Mutating an antibody Fv against a DUF465 domain-containing protein

The target, a DUF465 domain-containing protein from unclassified Acidobacteriota, or possibly one domain of it: MDRSLEELKQELIATNEEFSRLAKEHSEHKRRLEELYQHPHLSTANRVEEVNLKKRKLYLKDQMERILQKHKKEMVA

The starting Fv: VH: QVQLQQPGTELVNPGASLKMSCKTSGYTFAFYTMHWVKQTPGQGLEWIGAIDLEEDEISYSQKFKGKATLTTDTSSSTAYMQLSSLTSEDSAVYYCARDSAIGLAYWGQGTSVTVSS VL: QIVLTQSPSSLAVSVGEKVTLSCKSSQSLNKNGRALADLAWYQQKSGRSPKLLLHWASSRYSGVPDRFTGSGSGTDFTLTISSVKAEDLAVYYCQQSEDDPYTFGGGTKLEIK

Computed backbone of the complex, before any changes:
Amino acid sequence: MDRSLEELKQELIATNEEFSRLAKEHSEHKRRLEELYQHPHLSTANRVEEVNLKKRKLYLKDQMERILQKHKKEMVA
Amino acid sequence: QVQLQQPGTELVNPGASLKMSCKTSGYTFAFYTMHWVKQTPGQGLEWIGAIDLEEDEISYSQKFKGKATLTTDTSSSTAYMQLSSLTSEDSAVYYCARDSAIGLAYWGQGTSVTVSS
Amino acid sequence: QIVLTQSPSSLAVSVGEKVTLSCKSSQSLNKNGRALADLAWYQQKSGRSPKLLLHWASSRYSGVPDRFTGSGSGTDFTLTISSVKAEDLAVYYCQQSEDDPYTFGGGTKLEIK
């Protein structure tokens, strides 16, 4: 287990408003995807929602990575 | 710029162990899963396993349990794979590749391992 | 584990021809009725590492020419190259990430003649 990554994430959730919003939204999209997978009746609306949730979740992870990289640079400096 | 750097060639004796590196840069090392893939002319691409530091999980293909051991050094952003009890059947190119939600988008250049007979 | 079977194992075509490569999975890659199949396609040129071409069966990775198209769902997938170029000489692999362990197909070697 890499405790320093989890510690860094918890620090940023507490201290960085943007990171906190991204992490919350990422978790919500993950939860919604899990709900969709538990109900496999795929209407057109549900298929579109699944695709949009996956794309948005990917975007959110990328934005969280950018903030993590910036924070790491500031810690070294 | 995501980069995965592997040594190009390793020559090793039968029965030895080899620990090969995958040094990364350009991303938060522990945020993503590192995968390892073996390639031979007869077997093509074979997934060896993955180490997921975010979820603290290590997975191995059944074929490689007991052969491969995956570790990391987060202070140097480096993933490692150790191969034990080498035989000529372990001669192959070994890749590290970083996971993403869209597949394995970033690959090292591969380490060509030759086990001398 | 999920077995991916690619066909043909090799083929030779002329520049400008259309090629269709097959990847068949032993299990559905749209488990639980998921909308997107967890199937990727890779191109590997001699002496190089694999390069991601397509993901989710049909979505092109950044920088991949539009002559590469993917289709399929469930267990049957195809990669189509609409007008083959000389630089497309490579081995093409499909790969599933639906279940651990991840697995690859045996590859299709495309030669240009």
């Amino acid at each position: 287990m890499d405790r320093s990554l989890e510690e860094l994430k918890q620090e940023l959730i507490a201290t960085n408003e943007e990171f906190s919003r991204l992490a919350k939204e990422h978790s919500e999209h993950k939860r919604r995807l899990e709900e969709l997978y538990q109900h496999p009746h795929l209407s057109t609306a549900n298929r579109v929602e699944e695709v949009n949730l996956k794309k948005r979740k990917l975007y959110l992870k990328d934005q969280m990575e950018r903030i993590l990289q910036k924070h790491k640079k500031e810690m070294v400096a | 710029q995501v980069q995965l750097q592997q040594p190009g060639t390793e020559l090793v004796n039968p029965g030895a162990s080899l620990k090969m590196s995958c040094k990364t840069s350009g991303y938060t090392f522990a945020f993503y899963t590192m995968h390892w893939v073996k390639q031979t002319p007869g077997q093509g691409l074979e997934w060896i396993g993955a180490i997921d530091l975010e979820e603290d999980e290590i997975s191995y293909s059944q074929k490689f349990k007991g052969k491969a051991t995956l570790t990391t050094d987060t202070s140097s952003s480096t993933a490692y794979m150790q191969l034990s009890s080498l035989t000529s059947e372990d001669s192959a190119v070994y890749y590290c590749a970083r996971d993403s939600a869209i597949g394995l988008a970033y690959w090292g250049q591969g380490t060509s391992v030759t086990v001398s007979s | 584990q999920i077995v991916l079977t690619q066909s043909p194992s090799s083929l030779a075509v002329s520049v400008g021809e259309k090629v269709t490569l097959s990847c068949k999975s032993s299990q559905s890659l749209n488990k639980n009725g998921r909308a997107l199949a967890d199937l990727a396609w890779y191109q590997q040129k001699s002496g190089r590492s694999p390069k991601l071409l397509l993901h989710w069966a049909s979505s092109r990775y950044s920088g991949v020419p539009d002559r590469f198209t993917g289709s399929g769902s469930g267990t049957d997938f195809t990669l189509t190259i609409s007008s083959v170029k000389a630089e497309d000489l490579a081995v093409y692999y499909c790969q599933q990430s639906e279940d651990d362990p991840y697995t690859f197909g045996g590859g299709t070697k495309l030669e240009i003649k």

The site is largely helical, and the starting Fv meets it through the heavy chain. In CDR-H1, heavy Thr28, Phe31 and Tyr32 gather around target Glu65, on a surface that also offers Leu5, Lys61, Met64, Leu68 and Gln69. In CDR-H2, heavy Glu54 forms salt bridges with target Lys9 and Lys61.

Antibody residues are labelled heavy or light and numbered sequentially along each chain. All structures and binding effects here are computed, not measured, so they may be mistaken. Each step mutates the working design, meaning the best one so far.

1. Heavy Phe31 to Leu is flagged as a predicted affinity loss. The phenylalanine lies against target Lys61, Met64, Glu65 and Leu68, and its backbone hydrogen bonds to that lysine. With leucine, the complex cannot be modelled reliably. A smaller, branched side chain probably covers this patch less well than a flat ring does. Phenylalanine stays.

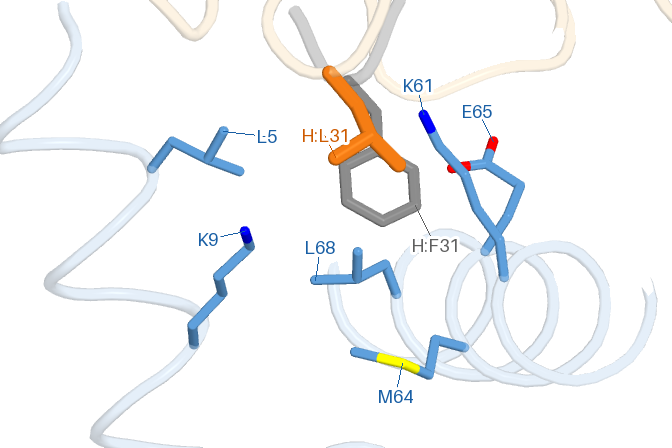
Heavy Phe31 to Leu, with the old side chain gray, the new one orange, and target Leu5, Lys9, Lys61, Met64, Glu65 and Leu68 blue. The close-ups each come from a single predicted structure, whose polar contacts are dashed; a bond that most other predictions lack is treated as absent in the text.

2. Heavy Tyr32 to Glu is compared with the working design, and its predicted binding is worse. The tyrosine rests against target Glu65, whereas the variant finds no convincing placement. The likely problem is that it gives up a ring and brings a negative charge close to another one. The mutation is dropped.

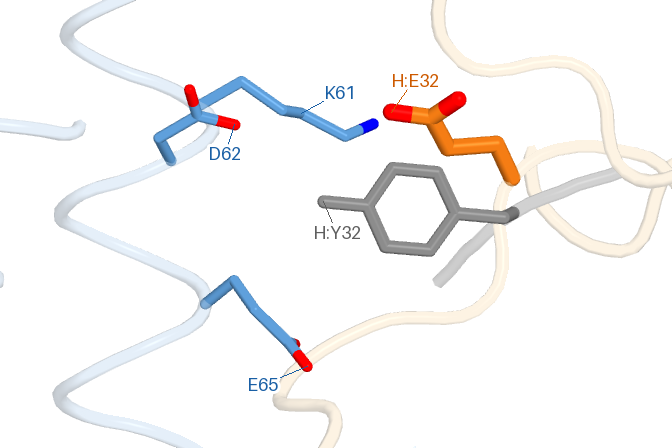
Heavy Tyr32 to Glu, laid onto the earlier pose, with target Lys61, Asp62 and Glu65.

3. With heavy Tyr27 to Ile, interaction with the target is expected to be disfavoured. This CDR-H1 tyrosine only grazes target Glu65 and Gln69, yet replacing it leaves the binding mode uncertain. Such faint contacts do not explain the loss, though the ring may help shape the loop. The starting Fv remains the working design.

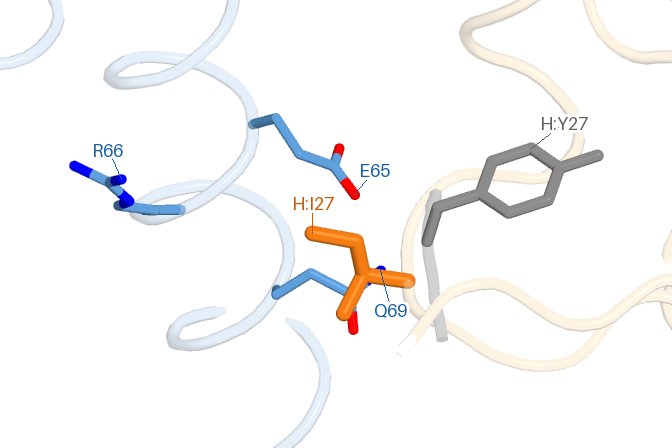
Heavy Tyr27 to Ile, laid onto the earlier pose, with target Glu65, Arg66 and Gln69.

4. Heavy Tyr32 to Trp is flagged as a large predicted affinity gain. Where tyrosine only leans on target Glu65, tryptophan packs against both Lys61 and Glu65 and hydrogen bonds to the glutamate. The indole plausibly suits this spot because it offers a broad face to the carbon stems of those side chains and an NH to the carboxylate. Packing also appears elsewhere: heavy Thr28 meets target Leu68, heavy Ile102 meets target Leu58, and light Leu36 meets target Lys54. This becomes the working design.

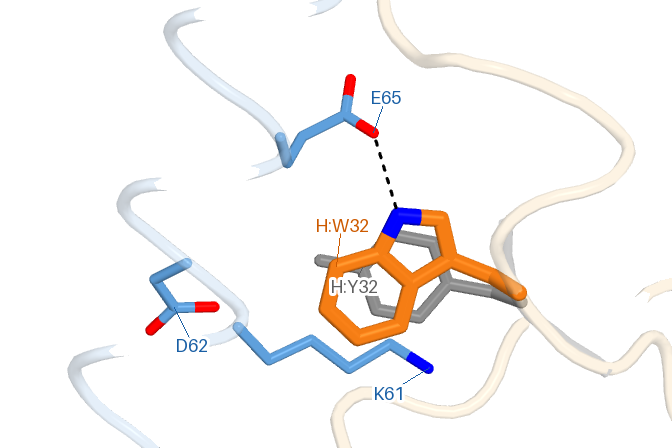
Heavy Tyr32 to Trp beside target Lys61, Asp62 and Glu65.

5. Heavy Gly26 to Leu, set against the new working design, has far worse predicted binding. The CDR-H1 glycine just brushes target Gln69. Leucine makes no lasting contact, and the Fv docks differently. The loop may need glycine's small size or backbone freedom here, since there is little direct contact to lose. Glycine is retained.

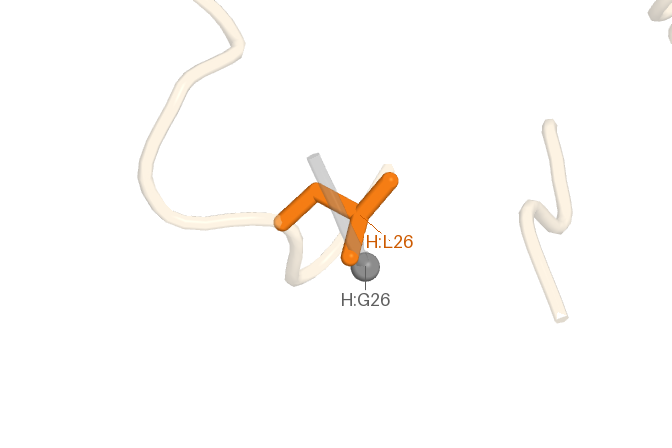
Heavy Gly26 to Leu, with the old binder laid onto the new pose and no target residue close enough to draw.

6. Under heavy Phe31 to Trp, binding is predicted to be strongly disfavoured. In the working design, the phenyl ring sits among target Leu5, Lys61, Met64, Glu65 and Leu68. Tryptophan keeps the contacts with target Lys61 and Met64 and reaches Lys9, but lets go of Leu5, Glu65 and Leu68. The backbone hydrogen bond from heavy Tyr27 to target Gln69 also goes. Taken with the leucine result, this suggests that shape matters here as well as hydrophobicity. Phenylalanine stays.

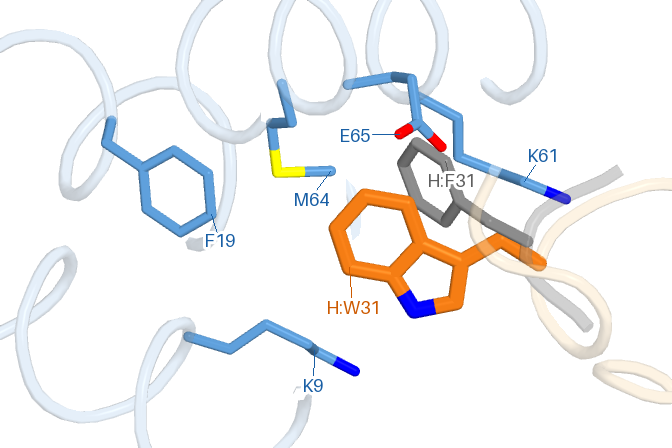
Heavy Phe31 to Trp, with the old binder laid onto the new pose, near target Lys9, Phe19, Lys61, Met64 and Glu65.

7. Light Ala35 to Tyr is flagged as making little difference to predicted affinity. This CDR-L1 alanine touches target Arg47, and its backbone hydrogen bonds to target Glu50. Tyrosine holds no consistent contact, and the Fv adopts another pose. The contacts do not explain why the two come out level, and the working design is unchanged.

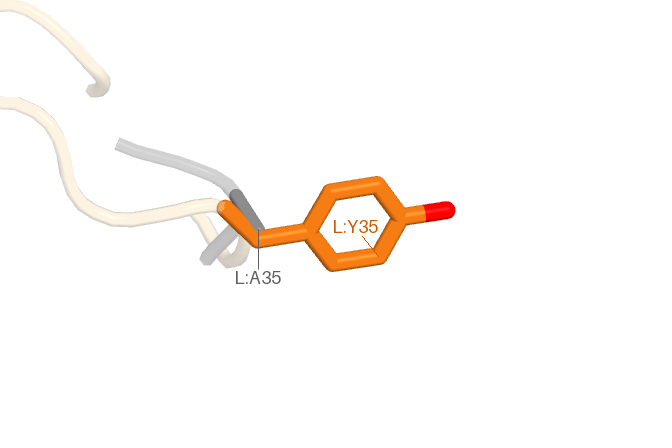
Light Ala35 to Tyr, with the old binder laid onto the new pose and no target residue in drawing range.

8. Heavy Phe31 to Tyr is judged worse than the working design in modelled binding. Tyrosine keeps the packing and backbone hydrogen bond with target Lys61 but loses target Leu5, Met64, Glu65 and Leu68. Heavy Tyr27 also loses its bond to target Gln69, and heavy Thr28 comes off target Leu68. The added hydroxyl probably fits poorly among methionine and leucine side chains, which offer it no good polar partner. The mutation is discarded.

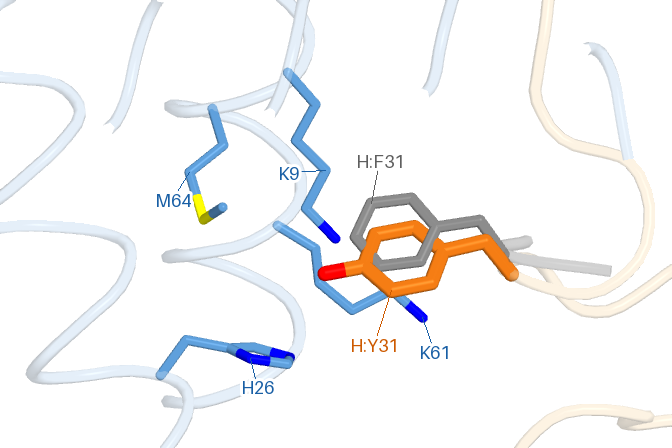
Heavy Phe31 to Tyr, with the old binder laid onto the new pose, near target Lys9, His26, Lys61 and Met64.

9. With heavy Ser100 to Gly, interaction is expected to be favoured. Both residues, in CDR-H3, only skim target Leu58, and the backbone bond from heavy Tyr27 to target Gln69 is lost, so that bond appears dispensable. No new contact accounts for the gain. Glycine may let the loop settle into a more comfortable conformation. The mutation is carried forward alongside heavy Trp32.

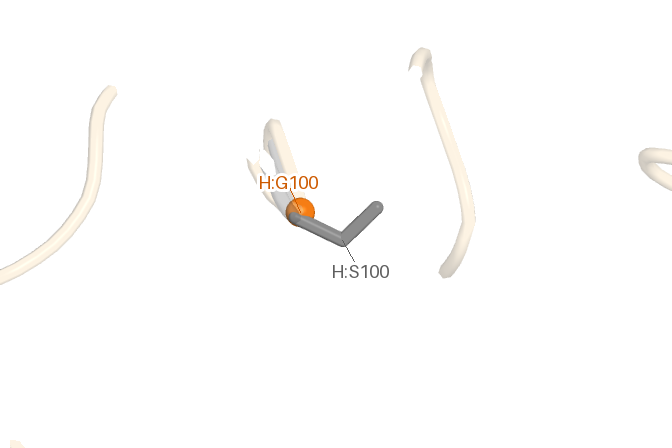
Heavy Ser100 to Gly, with no target residue near enough to show.

10. Heavy Thr28 to His draws a flag for a predicted loss of affinity. Threonine hydrogen bonds to target Glu65 and Gln69 through its side chain, adds a backbone bond to the glutamate, and rests on target Leu68. Histidine preserves the backbone bond and the packing but loses the side-chain bonds. Although imidazole can hydrogen bond, its nitrogens presumably cannot sit where the short hydroxyl does. Threonine is kept.

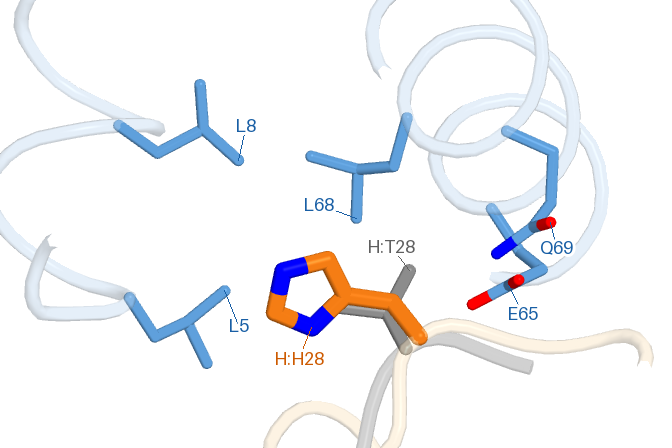
Heavy Thr28 to His among target Leu5, Leu8, Glu65, Leu68 and Gln69.

11. Heavy Trp32 to Gln, weighed against the working design, is predicted to bind far worse. Tryptophan covers target Lys61 and Glu65 and hydrogen bonds to the latter, while the glutamine variant yields no dependable pose. Glutamine also has an NH to donate, so a donor without the broad ring seems insufficient. Tryptophan stays.

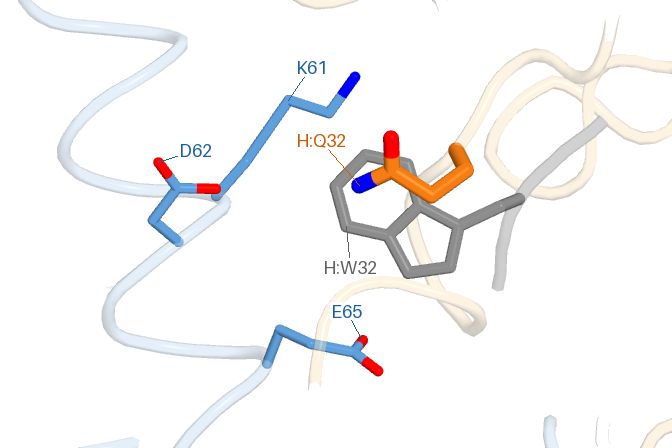
Heavy Trp32 to Gln beside target Lys61, Asp62 and Glu65.

12. Under light Ser59 to Asp, predicted binding is essentially unaffected. The CDR-L2 serine has no regular partner, and aspartate gains a salt bridge with target Lys55. Pairing charges costs them some hydration, which may cancel the benefit here. The mutation is not carried forward.

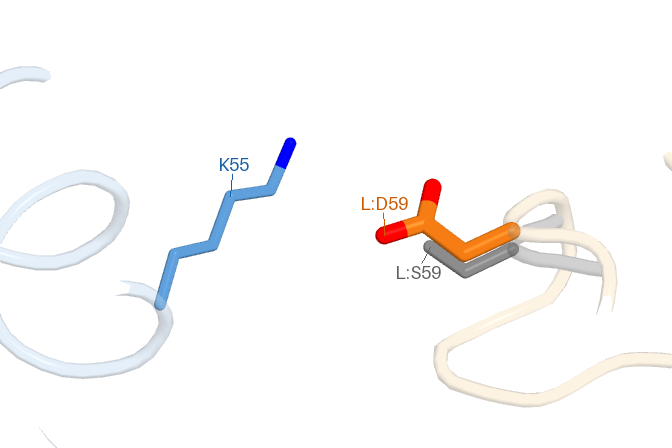
Light Ser59 to Asp next to target Lys55.

13. Heavy Thr28 to Asn is flagged as a large predicted affinity loss. Threonine's bonds to target Glu65 and Gln69 and its packing against Leu68 give way to a glancing touch on target Leu5. As the Fv shifts, heavy Ala30 leaves target Leu5, and heavy Phe31 leaves target Glu65 and Leu68. Heavy Trp32 picks up target Leu58, and heavy Glu54 and Glu55 pair with target Lys57, but these apparently cannot compensate. As with histidine, a polar substitute seems unable to match threonine's geometry, so threonine remains.

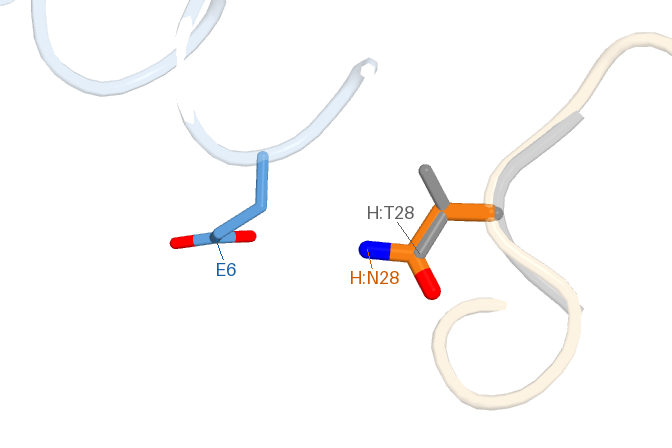
Heavy Thr28 to Asn, with the old binder laid onto the new pose, near target Glu6.

14. Light Leu36 to Arg comes out far worse than the working design in computed binding. This CDR-L1 leucine nestles against target Val51 and Lys54, whereas arginine finds no stable contact. The pose moves, separating heavy Thr28, Ala30 and Ile102 from target Leu68, Leu5 and Leu58, respectively. Instead, heavy Trp32 meets target Asp62, heavy Glu55 pairs with target Lys57, and light Asn32 meets target Thr44. A positive charge is probably unwelcome beside a valine and a lysine. Leucine is retained.

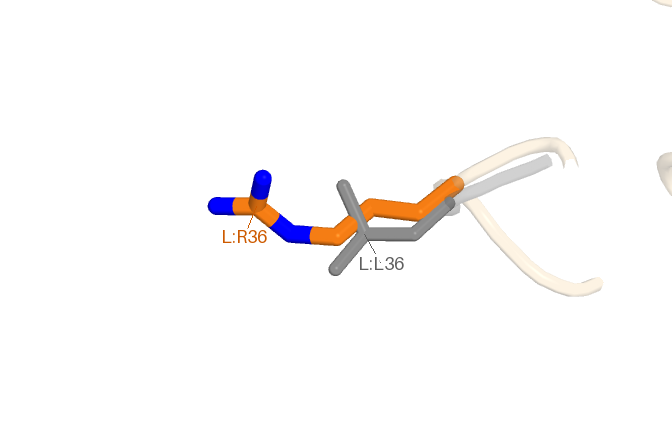
Light Leu36 to Arg, with the old binder laid onto the new pose and no target residue close enough to show.

15. With heavy Asp52 to Asn, interaction is predicted to be favoured. Neither residue keeps a contact with the target, so the cause is unclear. Removing a charge near heavy Glu54, Glu55 and Asp56 might ease repulsion within CDR-H2. The mutation is kept.

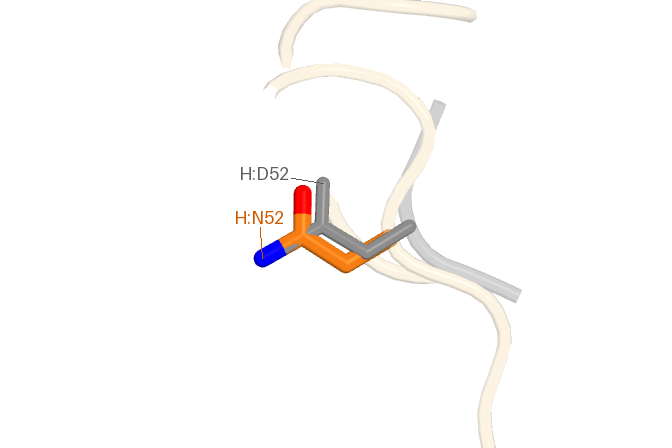
Heavy Asp52 to Asn, with no target residue near enough to draw.

The best design overall carries heavy Tyr32 to Trp, heavy Ser100 to Gly and heavy Asp52 to Asn. Its predicted binding is far better than that of the starting Fv, and its interface is modelled with confidence.

The final Fv: VH: QVQLQQPGTELVNPGASLKMSCKTSGYTFAFWTMHWVKQTPGQGLEWIGAINLEEDEISYSQKFKGKATLTTDTSSSTAYMQLSSLTSEDSAVYYCARDGAIGLAYWGQGTSVTVSS VL: QIVLTQSPSSLAVSVGEKVTLSCKSSQSLNKNGRALADLAWYQQKSGRSPKLLLHWASSRYSGVPDRFTGSGSGTDFTLTISSVKAEDLAVYYCQQSEDDPYTFGGGTKLEIK

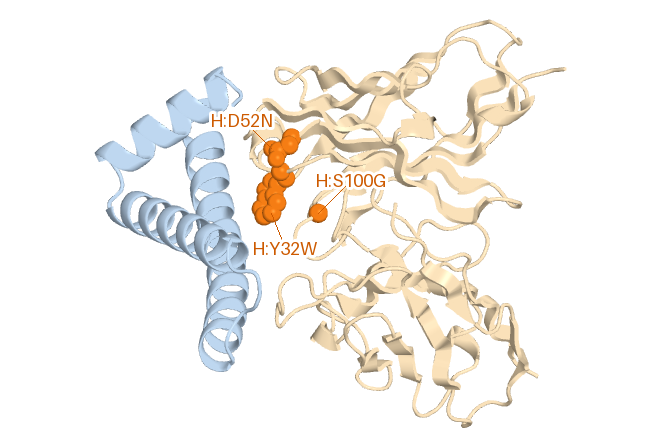
The whole final complex, with the target pale blue, the binder pale orange and the side chains that differ from the start as orange spheres.

Against this target, the predictions favour a closely fitted CDR-H1 on the helix running from target Lys61 to Gln69. That means threonine at heavy 28 to hydrogen bond with target Glu65 and Gln69, phenylalanine at heavy 31 for the patch around target Leu5, Met64 and Leu68, and tryptophan at heavy 32 to combine broad packing with a bond to target Glu65. Around that core, the favoured model places hydrophobic heavy Ile102 on target Leu58 and light Leu36 on target Val51 and Lys54, while acidic heavy Glu54 pairs with target Lys9 and Lys61. Glycine at heavy 100 and neutral asparagine at heavy 52 seem to help indirectly.

The predictions argue against resizing or hydroxylating heavy Phe31, putting larger polar residues at heavy 28 or flexible polar ones at heavy 32, and placing a positive charge at light 36. They also favour keeping heavy Gly26 and Tyr27 despite their faint contacts, and preserving the core packing over adding salt bridges at its edge.